A lysine projecting from a helix lay at the center of the site on YdbL, a probable chaperone-like protein from Escherichia coli, with an arginine one turn away. The binder was an antibody Fv, whose heavy chain (HC) and light chain (LC) are each numbered sequentially here. Residues without a chain label belong to the target.

Target: LTLDEARTQGRVGETFYGYLVALKTDAETEKLVADINAERKASYQQLAKQNNVSVDDIAKLAGQKLVARAKPGEYVQGINGKWVRKF

Starting design: VH: QVQLVQSGAEVKKPGSSVKVSCKASGGTLYKYLLSWVRQAPGQGLEYLGYIIAIHGATNYNEKFKGRVTITADKSTSTAYMELSSLRSEDTAVYYCARYDSTYDGSDPDKYVWGQGTMVTVSS VL: DVVMTQSPLSLPVTLGQPASISCRSSQSPNSFYGGIQLNWFQQRPGQSPRRLIYKVSNRASGVPDRFSGSGSGTDFTLKISRVEAEDVGVYYCMQDDILGLTFGQGTKLEIK

All structures and binding changes were computer predictions, and none was measured in the laboratory. At the start, HC L33, HC Y50 and LC Y33 surrounded the central lysine, K65, while LC D96 formed salt bridges with both it and the arginine, R69. Each mutant was compared with the parent, the best design up to that point.

## Mutant 1: HC T102G

HC T102, in CDR-H3, made a backbone hydrogen bond to R69. Replacing it with glycine was computed to be unfavorable. The mutant could not be placed reliably on the target, so the cause was uncertain. Glycine retains the backbone groups, but its flexibility may have loosened the loop that presented them.

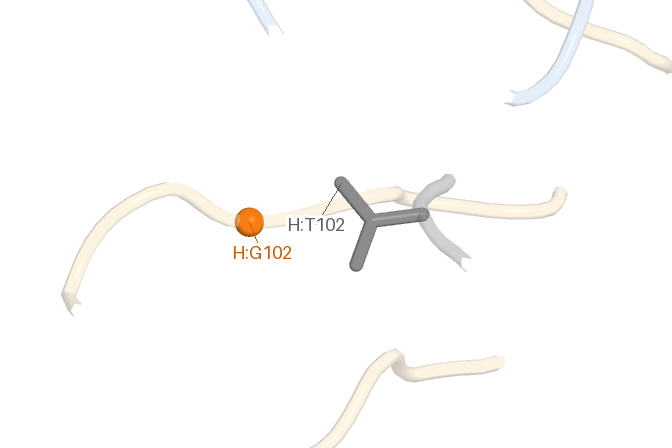
HC T102G, with the old binder laid onto the new pose and the old and new residues in gray and orange; target residues, blue in close-ups, are too distant to be drawn. Each close-up shows one of several predicted models, with close polar atoms joined by dashes; some don't hold up in repeat predictions, and the text doesn't count them.

## Mutant 2: LC Y33F

In CDR-L1, LC Y33 lay against K65, L66 and R69, hydrogen bonded to R69 and made a backbone hydrogen bond to R7. Phenylalanine, which lacks only the hydroxyl, was computed to be unfavorable. No dependable pose emerged, but the bond to R69 may have mattered in this parent.

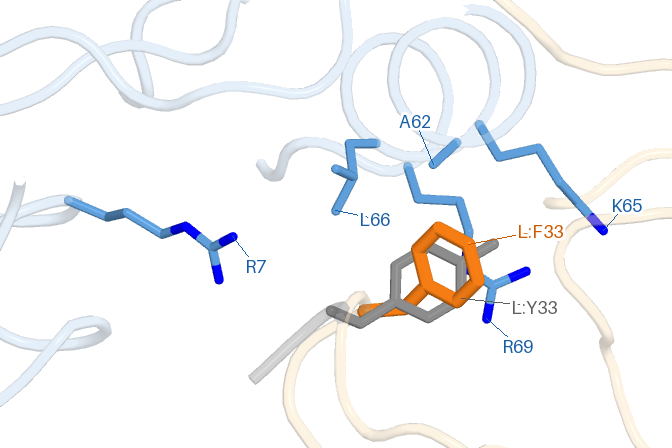
LC Y33F beside R7, K65, L66 and R69.

## Mutant 3: LC Y33Q

Glutamine replaced the same tyrosine, exchanging the ring that touched K65, L66 and R69 for a flexible amide. This change was also computed to be unfavorable, and its pose was uncertain. A polar group alone apparently could not substitute for tyrosine in the starting interface.

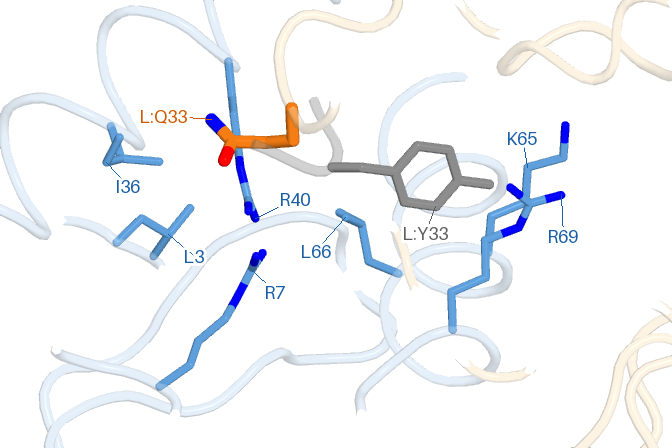
LC Y33Q with surrounding residues including R7, R40, K65 and R69.

## Mutant 4: LC I98V

LC I98, in CDR-L3, occupied a hydrophobic patch formed by Y44, L47, I58, L61 and A62. Shortening it to valine was computed to be unfavorable. The new contacts could not be assigned with confidence, although the smaller side chain plausibly filled the patch less completely.

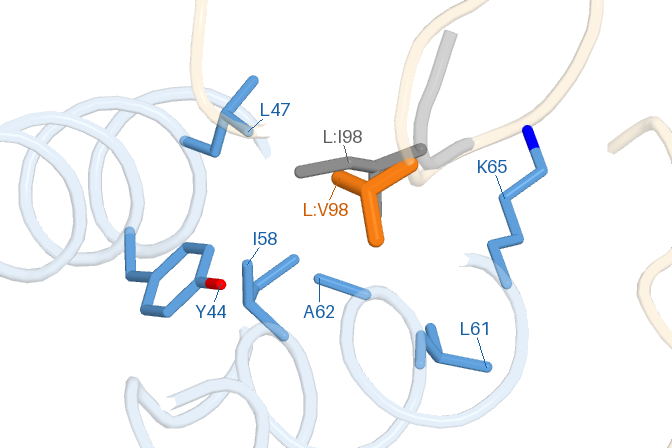
LC I98V among Y44, L47, I58, L61 and A62.

## Mutant 5: HC S101E

HC S101, in CDR-H3, only grazed A68 and R69. Glutamate here was computed to be unfavorable, and the starting design remained the parent. No trustworthy pose was available to explain the result, but simply placing an acid near an arginine had not been enough.

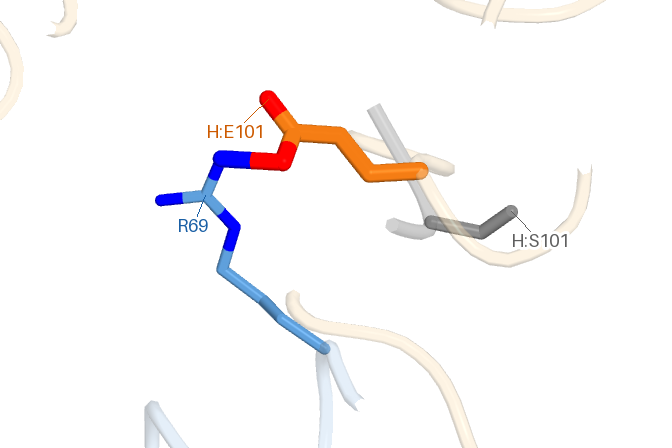
HC S101E near R69.

## Mutant 6: HC L33E

HC L33, in CDR-H1, rested against K65. Its change to glutamate was computed to be favorable, and the mutant became the parent.

HC E33 formed salt bridges with both K65 and R69. Leucine could offer the lysine only a nonpolar surface, whereas the carboxylate complemented both positive charges, which probably explained the gain. CDR-H3 also shifted, and HC Y103 ceased to pack against R7, R69 and A70.

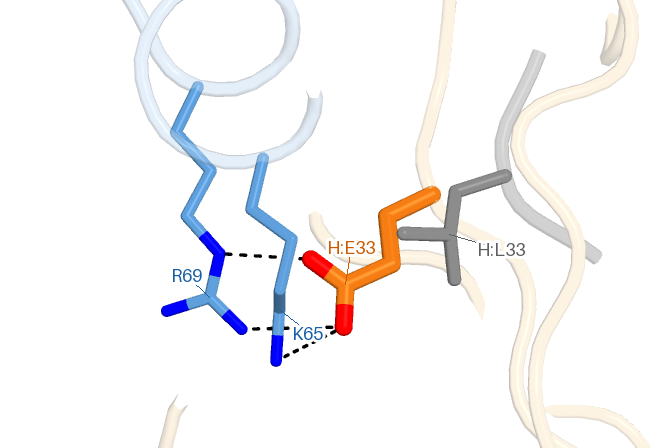
HC L33E with K65 and R69.

## Mutant 7: HC K31L

Leucine replaced HC K31, a CDR-H1 residue in marginal contact with A68. The change was computed to be neutral and was not kept. HC L31 met F87, HC H55 reached V67 and I79, and HC Y111 hydrogen bonded to R69, while LC Y33 lost its backbone bond to R7. Additional contacts thus did not guarantee stronger predicted binding.

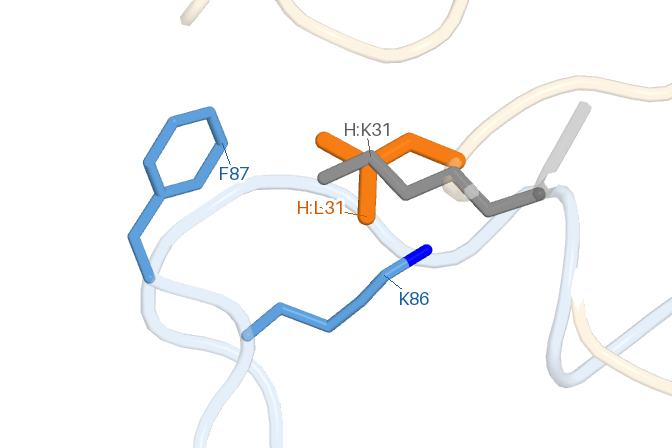
HC K31L beside K86 and F87.

## Mutant 8: HC Y103F

In this parent, HC Y103 of CDR-H3 lay against P72, K86 and F87. Removing its hydroxyl was computed to be neutral. The phenylalanine merely brushed K71. HC T102 gained contact with P72 and LC Y33 bonded to the backbone of R69, perhaps offsetting packing lost at I58, Q64 and K65.

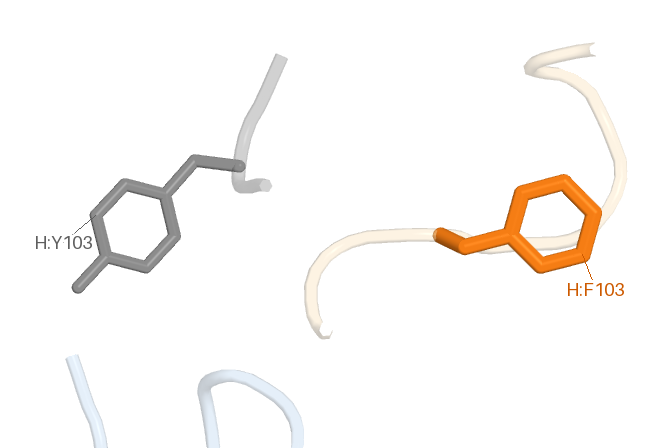
HC Y103F, with the old binder overlaid on the new pose and no target residue near enough to draw.

## Mutant 9: LC I98D

Aspartate replaced the isoleucine that nestled among Y44, L47, I58, L61 and A62. The result was computed to be strongly unfavorable, and no reliable pose was obtained. Burying a carboxylate in this patch would strip away its water without supplying a countercharge, a likely reason for the large penalty.

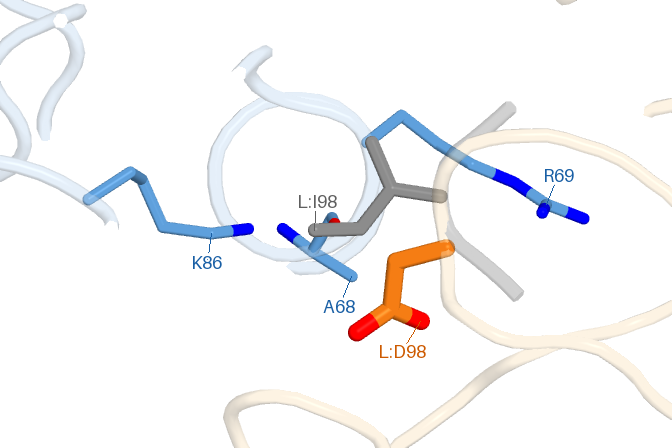
LC I98D with A68, R69 and K86, the old binder overlaid on the new pose.

## Mutant 10: HC T102L

HC T102 now made only glancing contact with P72. Leucine in its place was computed to be neutral. It skimmed P72, K86 and F87, while small gains elsewhere accompanied lost LC I98 packing against I58 and L61. The side chain seemed to contribute little, consistent with the earlier glycine having acted through the backbone.

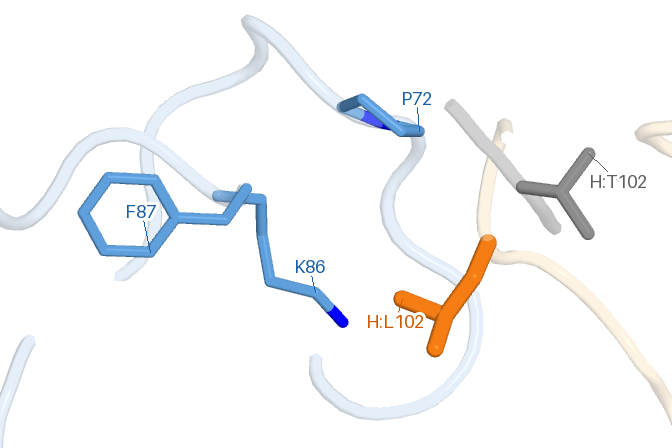
HC T102L near P72, K86 and F87.

## Mutant 11: LC Y33D

LC Y33 still packed against K65, L66 and R69 and kept its backbone bond to R7, but now hydrogen bonded to K65. A change to aspartate was computed to be neutral. Of these contacts, only the bond to R7 survived. The basic surroundings may have compensated by attracting the acid, or HC E33 may have made the tyrosine less important.

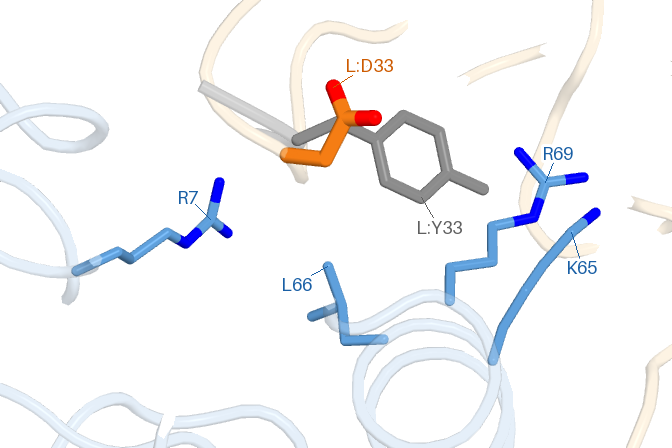
LC Y33D with R7, K65, L66 and R69.

## Mutant 12: HC I52Y

HC I52, in CDR-H2, lay along the helix at Q64, K65 and A68. Enlarging it to tyrosine was computed to be unfavorable. The ring retained Q64 and A68, but both this position and HC Y50 lost contact with K65. Its bulk probably disturbed the fit around the lysine, and new contacts by LC F32 did not compensate.

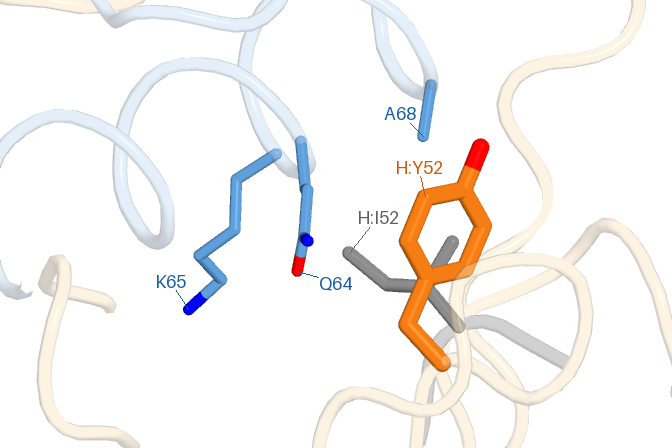
HC I52Y alongside Q64, K65 and A68.

## Mutant 13: HC Y103M

Methionine replaced the CDR-H3 tyrosine that touched P72, K86 and F87. This change was computed to be neutral, although methionine found no stable partner and the CDR-H2 contacts were rearranged. Together with the phenylalanine mutant, it suggested that this parent depended little on HC Y103.

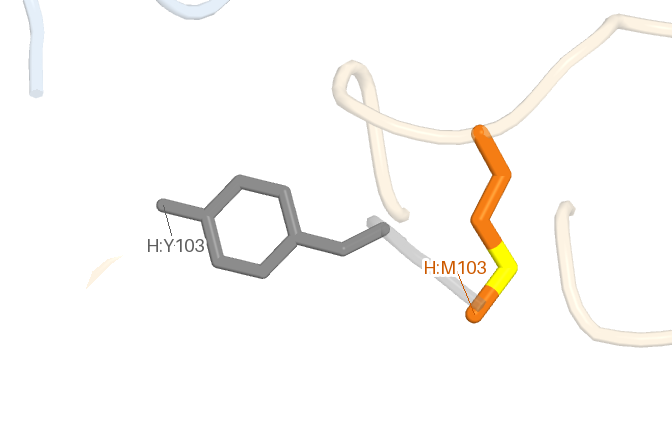
HC Y103M, with the old binder superimposed on the new pose and no target residue within drawing range.

## Mutant 14: HC N59R

HC N59, in CDR-H2, scarcely reached L61. Substitution with arginine was computed to be neutral, and the longer side chain remained just as peripheral. K65 lost its salt bridge to LC D96 and gained a backbone hydrogen bond with LC I98, apparently at little net cost.

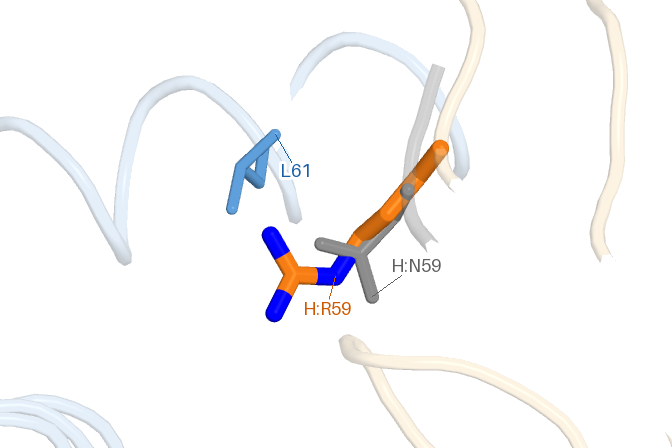
HC N59R near L61.

## Mutant 15: HC S101E

Glutamate again replaced HC S101, which now lay at the fringe of R69, A70, K71 and P72. This time the change was computed to be neutral, and the parent stayed the same. HC E101 packed against K71 without forming a salt bridge, and CDR-H2 gained contacts. The shifted CDR-H3 may have accommodated the acid without giving it a useful role.

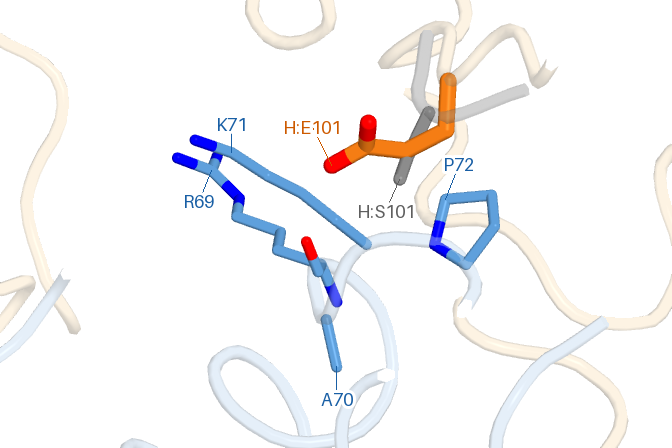
HC S101E with R69, A70, K71 and P72.

## Mutant 16: LC F32V

LC F32, in CDR-L1, made a backbone hydrogen bond to R40, but its ring had no steady packing partner in this parent. Valine was computed to be favorable and was carried forward with HC L33E.

LC V32 packed against R40, Y44 and L66, suggesting that a compact, branched side chain fitted this surface better than the ring. HC H55 also gained a hydrogen bond to Q64 and contact with V67 and A68, while LC Y33 released R7 and R69.

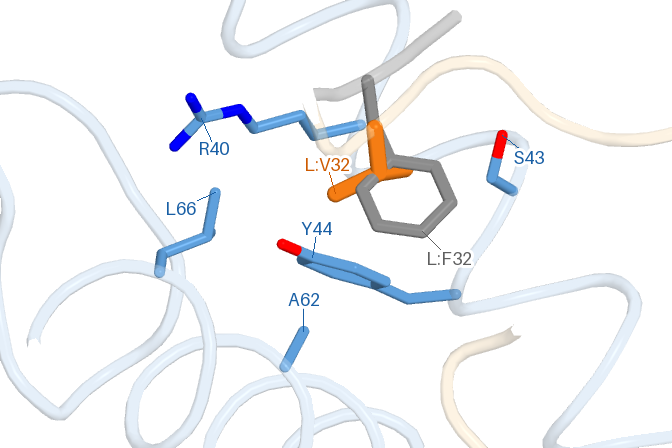
LC F32V among R40, S43, Y44, A62 and L66.

## Mutant 17: LC I98V

LC I98 still touched Y44, L47, I58, L61 and A62 when valine was introduced again. In the new parent, the change was computed to be neutral, and isoleucine was retained. Valine reached only L47, L61 and A62. New hydrogen bonds from HC Y111 to R69 and LC Q27 to Q46, or the changes already kept, may have cushioned the loss.

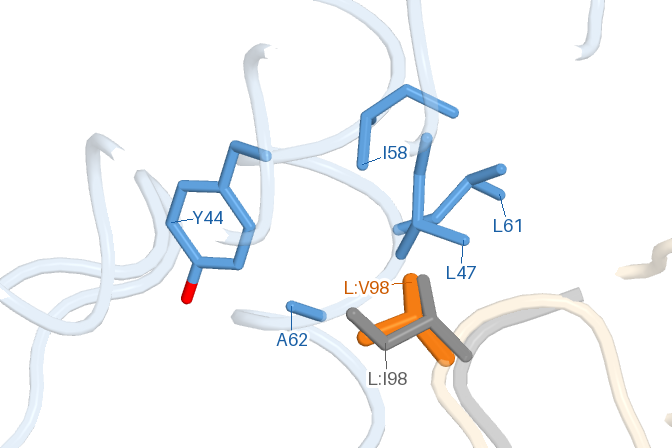
LC I98V with Y44, L47, I58, L61 and A62.

## Mutant 18: LC Y33F

By this stage LC Y33 packed against K65 and L66 and made no hydrogen bond to the target. Changing it to phenylalanine was computed to be favorable, and the change was kept.

The ring held the same contacts, while LC V32 lost L66 and LC D96 lost its salt bridge to K65, so the contacts alone did not explain the gain. Possibly a hydroxyl that had been useful when bonded to R69 became a desolvation cost once it lacked a partner.

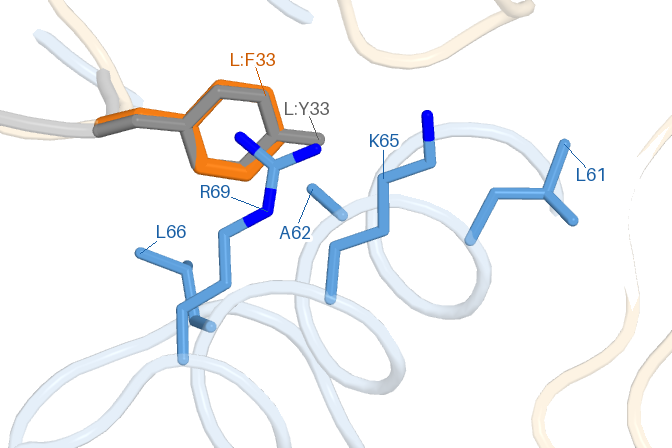
LC Y33F beside L61, A62, K65, L66 and R69.

## The resulting design

The best design combined HC L33E with LC F32V/Y33F. It was computed to be far more favorable than the start, and its interface was predicted with moderate confidence.

Final design: VH: QVQLVQSGAEVKKPGSSVKVSCKASGGTLYKYELSWVRQAPGQGLEYLGYIIAIHGATNYNEKFKGRVTITADKSTSTAYMELSSLRSEDTAVYYCARYDSTYDGSDPDKYVWGQGTMVTVSS VL: DVVMTQSPLSLPVTLGQPASISCRSSQSPNSVFGGIQLNWFQQRPGQSPRRLIYKVSNRASGVPDRFSGSGSGTDFTLKISRVEAEDVGVYYCMQDDILGLTFGQGTKLEIK

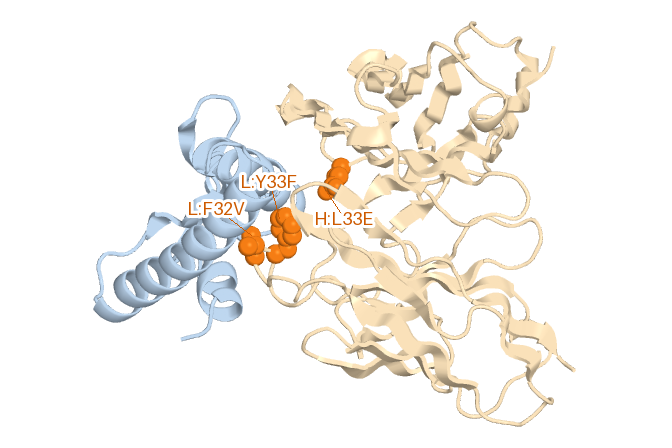
The final complex, with the target in pale blue, the binder in pale orange and the side chains of HC L33E and LC F32V/Y33F as orange spheres.

The predictions favored a binder that met K65 and R69 with accurately placed acids and flanked them with aromatic rings. HC E33 paired with both charges and LC D96 with R69, while HC Y50 and LC F33 lay against K65 and HC Y99 against R69. Phenylalanine was preferred at LC position 33 only in the later parent, where tyrosine had no hydrogen bond to the target.

The neighboring surfaces favored branched aliphatic side chains: LC I98 in the patch of Y44, L47, I58, L61 and A62, LC V32 against Y44, and HC I52 along Q64, K65 and A68. HC H55 extended this contact to F16 and V67. Once HC E33 was present, the changes tested at HC positions 31, 59, 101, 102 and 103 made little difference.

The predictions argued most strongly against an acid in the hydrophobic patch. They also disfavored a bulky ring at HC position 52 and, in the starting design, glycine at HC position 102 or glutamine at LC position 33. Added negative charge was favored only where it paired directly with K65 and R69.